# Mutational analysis of a minibinder against Weissella LicB_2

The starting design was an 80-residue minibinder that laid four β-strands across helices and loops of its target, the LicB_2 protein from Weissella. All structures here were modelled, and every effect on binding is a prediction rather than a measurement.

Target sequence: MAEKTIMLACAAGMSTSMLVKKMQDAAKAAGKDYEIFATSTSDVDEKLASSNKPDVVLLGPQVSYMKKEIQAKTDAAGVPLDVINMMDYGMMKGDNVLKTAEALIS

Starting binder sequence: SNVLVFFHGEDMSEFKKIVEKSKTPRKIIRDVLDFVEKHPDYEAEMAEYPDGIVLLSVAKKDKKGKVVGAVNMFFNLKNQ

In silico complex, binder last:
Amino acid sequence: MAEKTIMLACAAGMSTSMLVKKMQDAAKAAGKDYEIFATSTSDVDEKLASSNKPDVVLLGPQVSYMKKEIQAKTDAAGVPLDVINMMDYGMMKGDNVLKTAEALIS
Amino acid sequence: SNVLVFFHGEDMSEFKKIVEKSKTPRKIIRDVLDFVEKHPDYEAEMAEYPDGIVLLSVAKKDKKGKVVGAVNMFFNLKNQ
Repeated sequence: MAEKTIMLACAAGMSTSMLVKKMQDAAKAAGKDYEIFATSTSDVDEKLASSNKPDVVLLGPQVSYMKKEIQAKTDAAGVPLDVINMMDYGMMKGDNVLKTAEALIS
Repeated sequence: SNVLVFFHGEDMSEFKKIVEKSKTPRKIIRDVLDFVEKHPDYEAEMAEYPDGIVLLSVAKKDKKGKVVGAVNMFFNLKNQ
């Protein structure tokens, strides 16, 4: 059973799975039991209502234009939201993205 | 040229060739998008920002749809 759940939201079919893997590796190295996964921005409502409701949502930079729309959904669910820093995404700095998620949960 | 390129995972060498041979950010973007259009195991997505920064991301997928390689390219188009 995971302590916290971190969800990344991206466009369908994109490569956030590699960033998720790096975040999972960083969490393991820090001794944190997190569930970390990516989903399509079209599935955010479903995930927010699910048994796997995230504690935080991070948007991929390519879908940052949807921030206002997604924020309305996460606010209604009481879940914090931010957009992943584009350099952290591009360089796949899993440790930096993980720190961003942690700061929002706290 | 005003491009920063980060490679992840499996060999994405075709994009190295494009970056090395193309003279301008606009031509790099065009050639990358042309390549991806012709190769269905690749996908591209682009983030554009008002300050002229563009992130072009390409993912390579295996036969099962798992992403096995990626390249992220940052362009500064402000001075174009």

The binder's first and fourth strands covered a methionine-rich stretch of the target, from M86 to M92. Its second and third strands lay mainly over target P61 and Q62 and the loop from G13 to S15. Each new design was made from, and compared with, the best design so far, termed the baseline.

## Design 1: H8M and A59T

Binder H8 had hydrogen-bonded to the backbone of target G90 and touched M91 and M92, while binder A59 had rested on target S15. Together, H8M and A59T were predicted to be strongly deleterious. No reliable pose emerged, but methionine's inability to replace the histidine hydrogen bond offered one explanation.

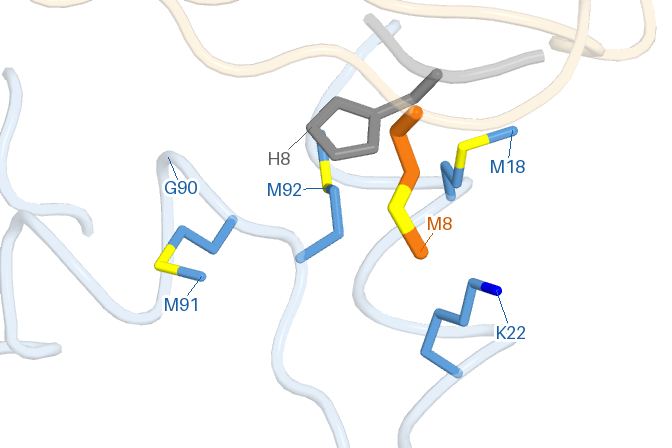
Binder H8M near target G90, M91 and M92, with the old side chain gray, the new one orange and target residues blue. Throughout, dashed lines are the polar contacts of just the one model drawn; the discussion ignores those that don't recur across predictions.

## Design 2: H8S and F74W

H8S shortened the same histidine, and F74W enlarged a fourth-strand ring lying against target M86, M87 and G90. The design came out far behind in the prediction and could not be placed with confidence. A lost hydrogen bond, crowding by tryptophan, or both may have been responsible.

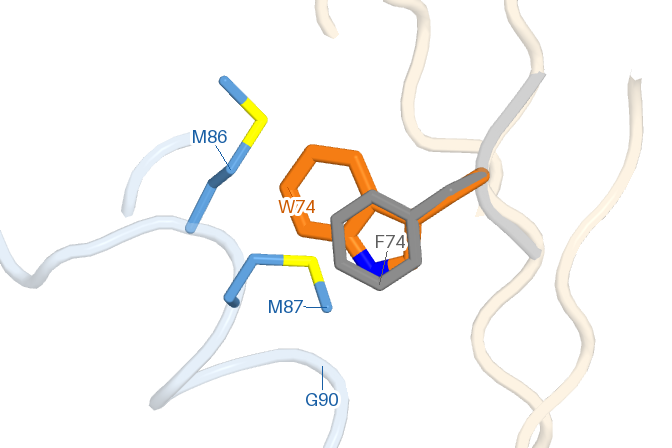
Binder F74W, laid onto the earlier design's pose, with target M86, M87 and G90.

## Design 3: G9L and S57T

G9L replaced a loop glycine that had grazed target M18, and S57T altered a third-strand serine hydrogen-bonded to target Q62. The modelled interface deteriorated. Leucine settled against M18 and threonine kept the bond, so the contacts did not explain the decline.

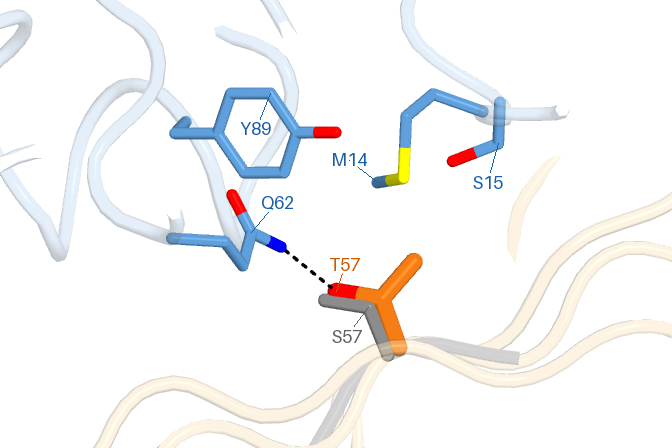
Binder S57T with target Q62 and Y89.

## Design 4: N72T and F74V

On the fourth strand, N72T replaced a hydrogen-bond partner of the target G90 backbone, and F74V removed the ring covering target M86, M87 and G90. By the model, this design was less likely to bind. Threonine preserved the bond, but valine reached only M86, suggesting that reduced hydrophobic coverage was the cost.

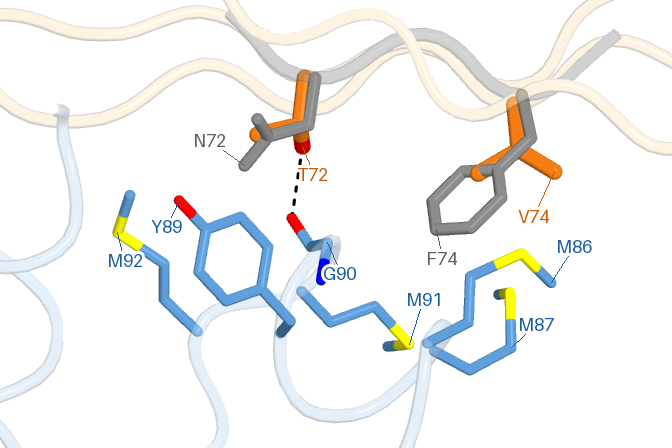
Binder N72T and F74V with target M86, M87 and G90.

## Design 5: G9Q and E43H

G9Q changed the glycine near target M18, and E43H a second-strand glutamate resting on target G13. The pair was predicted to be neutral. Glutamine met target M18 and histidine target M14, while binder E45 exchanged its M14 contact for a hydrogen bond to target S15, apparently with no net gain.

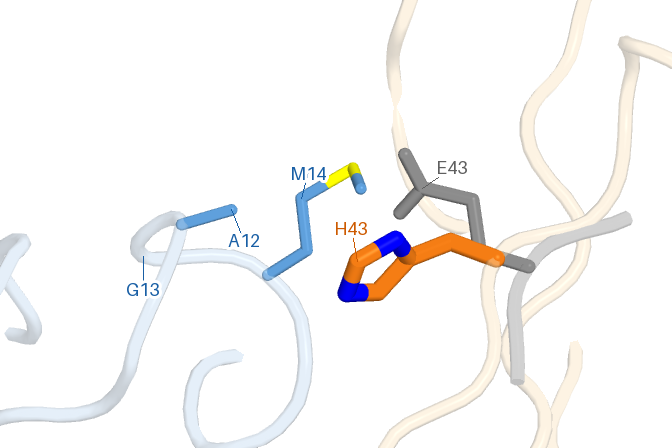
Binder E43H beside target A12, G13 and M14.

## Design 6: E45G and A70Q

E45G removed a second-strand side chain touching target M14 and Q62. A70Q lengthened a fourth-strand residue that had scarcely reached target S15, M18 and M92. The modelled interface improved, and this design became the baseline. Binder Q70 hydrogen-bonded to target Y89 and lay against M92, whereas the glycine made little contact. The glutamine, long enough to span the gap, was therefore the likelier source of the gain.

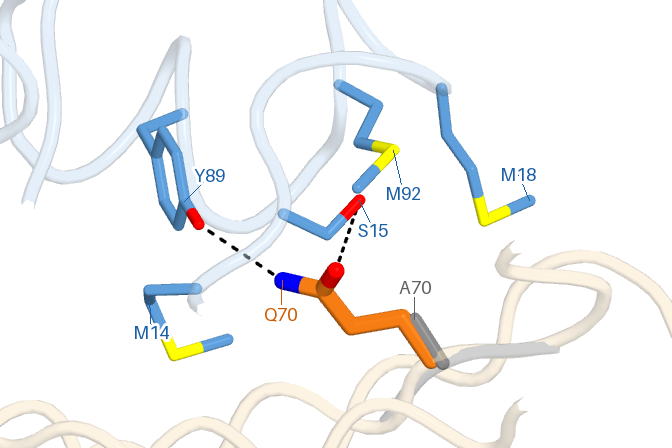
Binder A70Q with target S15, Y89 and M92.

## Design 7: G45E and P50K

G45E restored glutamate where glycine had only brushed target M14 and Q62, and P50K changed a loop residue with no persistent target contact. The design came out ahead in the prediction and became the baseline, retaining A70Q.

Binder E45 now hydrogen-bonded to target S15 and the A11 backbone and, through its own backbone, to target Q62. Binder K50 made no lasting contact, but its neighbour Y49 gained hydrogen bonds to the backbone of target P61 and Q62. The glutamate's polar network may have helped, as may a loop relaxed by losing proline; the two effects were not separated.

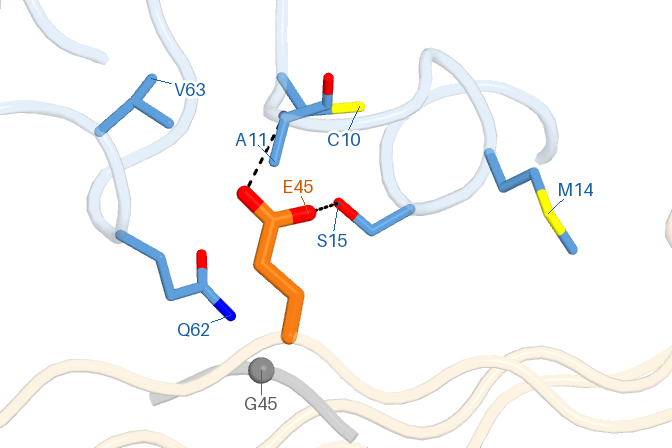
Binder G45E with target A11, S15 and Q62.

## Design 8: F6Y and Y49L

F6Y added a hydroxyl to the first-strand ring covering target M87, G90 and M91. Y49L replaced the tyrosine that bonded to target P61 and Q62 and touched M86. The modelled interface fared about the same. Binder Y6 kept the ring's contacts, and L49 lay against target P61 and M86, perhaps offsetting the lost hydrogen bonds with nonpolar packing.

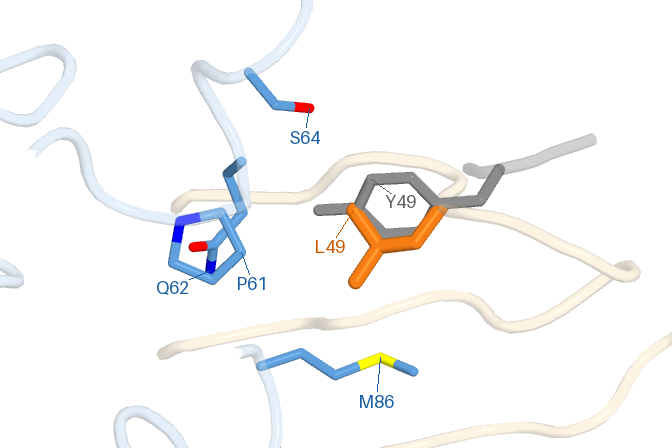
Binder Y49L with target P61, Q62 and M86.

## Design 9: Y49L and V67A

Y49L was next paired with V67A, which trimmed a loop residue touching target M14, S17 and M18. The prediction was level with the baseline, which was kept. Leucine again met target P61 and M86, while alanine nearly lost contact, suggesting that the valine contributed little.

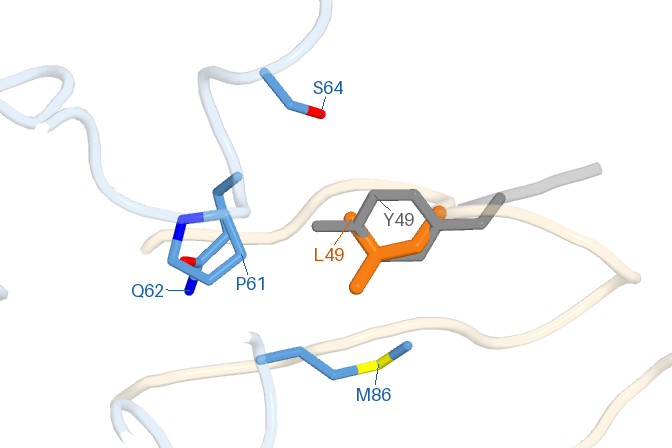
Binder Y49L beside target P61, Q62, S64 and M86.

## Design 10: M46L and N72L

M46L altered a second-strand residue that had grazed target Q62. N72L replaced an amide that, in this baseline, bonded to the backbone of both target Y89 and G90. The modelled interface deteriorated sharply. Binder L46 had no persistent contact, L72 touched both partners without bonding, and E45 lost target A11. Covering backbone polar groups with a nonpolar side chain was a plausible cause.

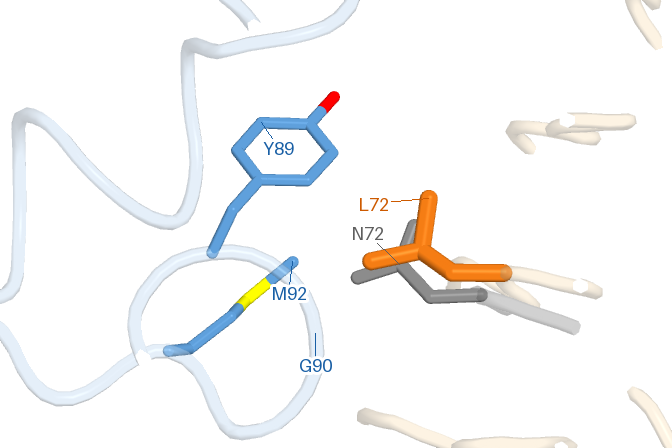
Binder N72L with target Y89, G90 and M92.

## Design 11: Y49I and N72Y

Y49I and N72Y changed two residues bonded to the target backbone, the first at P61 and Q62, the second at Y89 and G90. The model judged binding far less likely and gave no dependable pose. Because leucine had been tolerated at binder position 49, suspicion fell mainly on the bulky ring at 72, although β-branched isoleucine might also have fitted poorly.

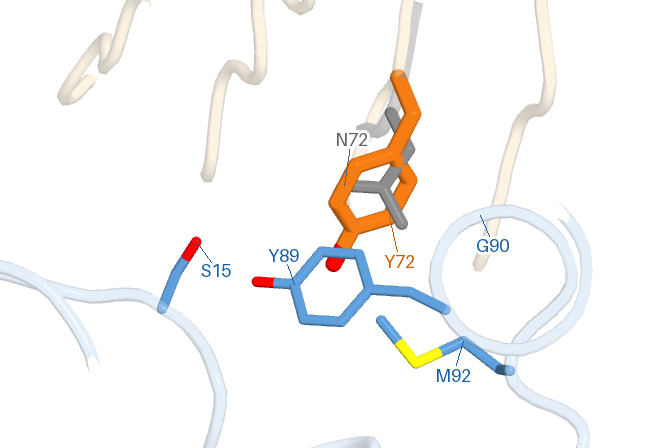
Binder N72Y near target Y89, G90 and M92.

## Design 12: E43R and S57R

Binder E43 had touched target M14, and binder S57 had hydrogen-bonded to target Q62 and Y89. E43R with S57R was predicted to be highly deleterious. The pose was uncertain, but arginine was probably too long for the space that serine had occupied.

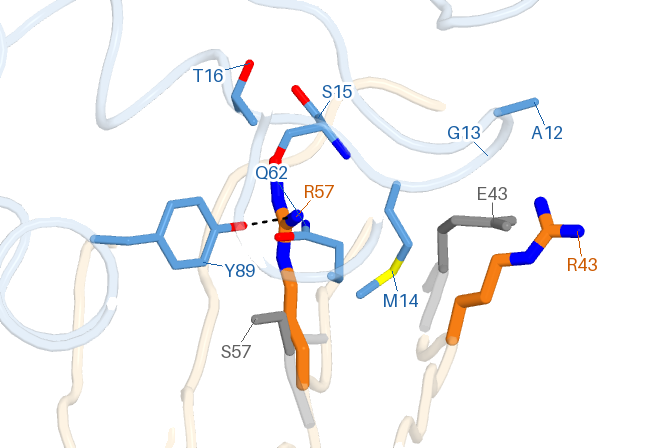
Binder S57R and E43R with target M14, Q62 and Y89.

## Design 13: A47I and L55I

A47I enlarged a second-strand alanine resting on target Q62, and L55I reshaped a third-strand leucine touching target P61, Q62 and Y89. The design fell far behind in the prediction. Binder I47 reached target Q62 and Y89, but binder I55 met only target M86, and hydrogen bonds to target G90 and A11 disappeared. The β-branched side chains may have shifted the whole sheet.

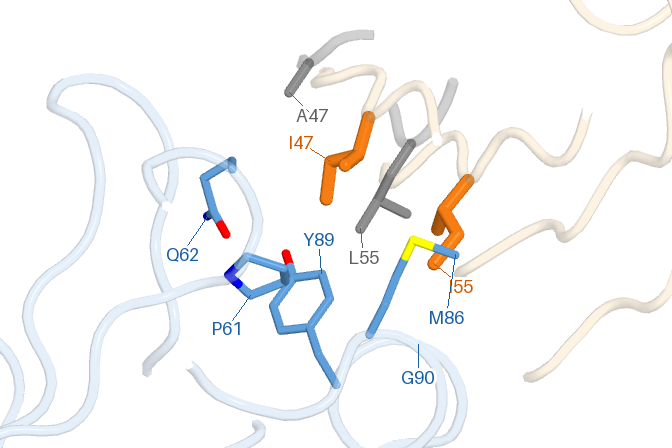
Binder L55I and A47I with target P61, Q62, M86 and Y89.

## Design 14: Y49R and Q70A

Y49R replaced the tyrosine spanning target P61, Q62 and M86. Q70A removed an amide that bonded to target Y89 and the S15 backbone and touched M92. By the model, binding became much less likely. Neither new residue made more than glancing contact, and binder F6 lost target M87 and G90. This fitted an anchoring role for glutamine, although a charge beside the target methionines could also have hurt.

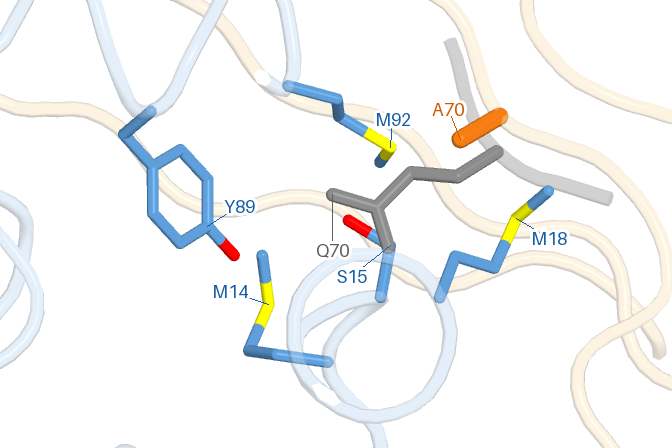
Binder Q70A with target S15, Y89 and M92.

## Design 15: E45Y and N72F

E45Y and N72F placed aromatic rings at two polar sites, one bonded to target A11, S15 and Q62, the other to target Y89 and G90. The combination was predicted to be severely deleterious. No trustworthy pose was obtained, so added bulk and lost hydrogen bonds remained only likely explanations.

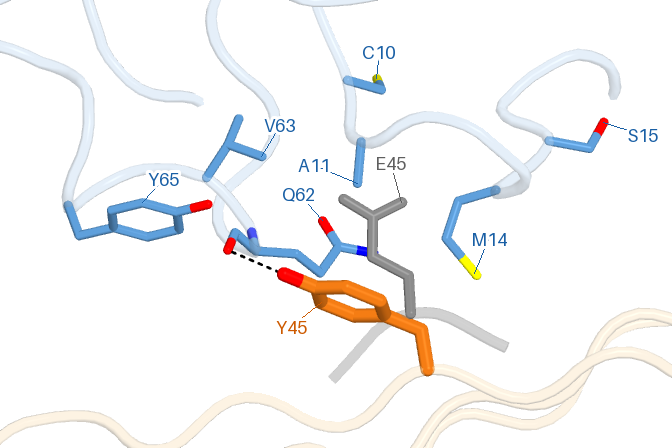
Binder E45Y near target A11, S15 and Q62.

## Design 16: L4E and K61E

L4E changed a first-strand residue at the fringe of target M87, and K61E reversed a third-strand charge beside target M14. The predicted effect was neutral. Both glutamates kept the earlier contacts, suggesting that these positions tolerated negative charge.

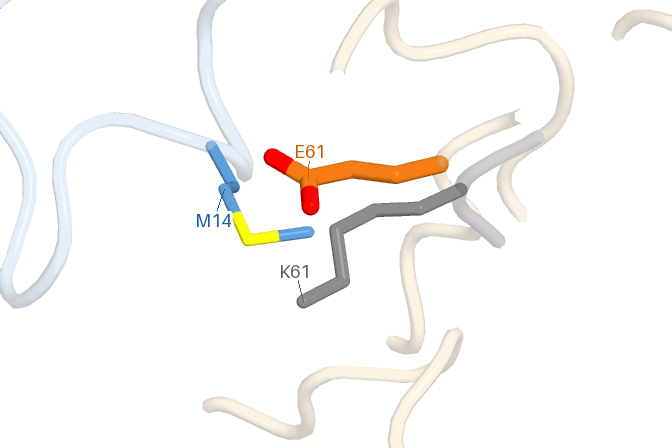
Binder K61E beside target M14.

## Design 17: E45R and K61R

E45R replaced the glutamate bonded to target A11, S15 and Q62, and K61R the lysine on target M14. The modelled interface deteriorated markedly. The arginines bonded instead to the backbone of target A12 and G13, respectively, and binder Y49 lost its backbone partners. The new bonds apparently could not replace the network around the shorter, acidic glutamate.

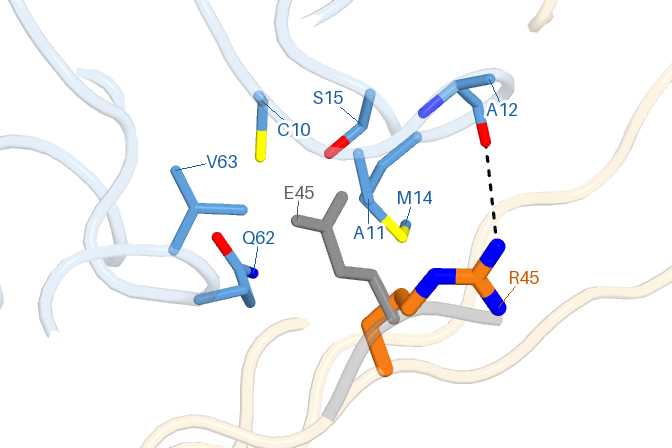
Binder E45R with target A11, A12, M14 and Q62.

## Design 18: A47T and L55F

A47T and L55F enlarged the alanine on target Q62 and the leucine on target P61, Q62 and Y89. The prediction put this design far behind. Threonine scarcely reached Q62, phenylalanine traded P61 for target G90, and binder E45 lost target A11. Extra bulk at the centre probably disturbed the seating of the sheet.

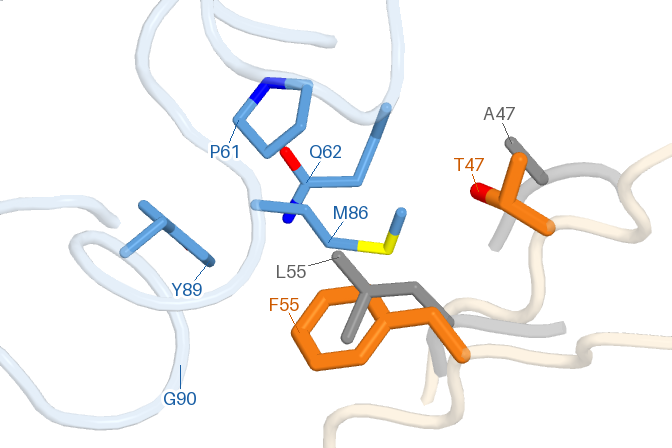
Binder L55F and A47T with target P61, Q62, Y89 and G90.

## The final design: P50K and A70Q

Design 7 was the best overall and came out far ahead of the start in the prediction, with a confidently modelled interface. Because binder E45 had been restored, it carried only P50K and A70Q.

Final binder sequence: SNVLVFFHGEDMSEFKKIVEKSKTPRKIIRDVLDFVEKHPDYEAEMAEYKDGIVLLSVAKKDKKGKVVGQVNMFFNLKNQ

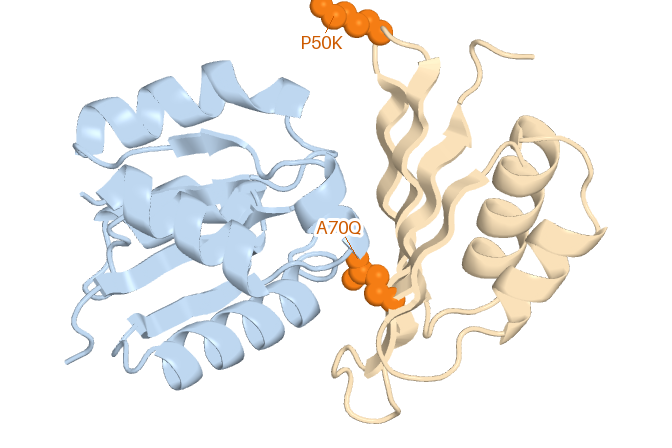
The final complex, with the target pale blue, the binder pale orange and the side chains changed by P50K and A70Q as orange spheres.

Since mutations came in pairs, individual roles remained inferences. The predictions favored a binder with well-placed polar side chains: E45 for target A11 and S15, S57 for target Q62 and Y89, Q70 for target S15 and Y89, and H8 and N72 for the target backbone around G90. They also favored aromatic rings at binder positions 6 and 74 over the methionine-rich helix, specifically phenylalanine at 74, and leucine at 55 beside a small alanine at 47.

Binder position 49 accepted tyrosine or leucine, and positions 4, 61 and 67 tolerated some change. The predictions disfavored designs that added bulk or branching at binder positions 47, 55 or 57, put arginine or tyrosine at 45, or gave up the hydrogen-bonding side chains at 8, 70 or 72.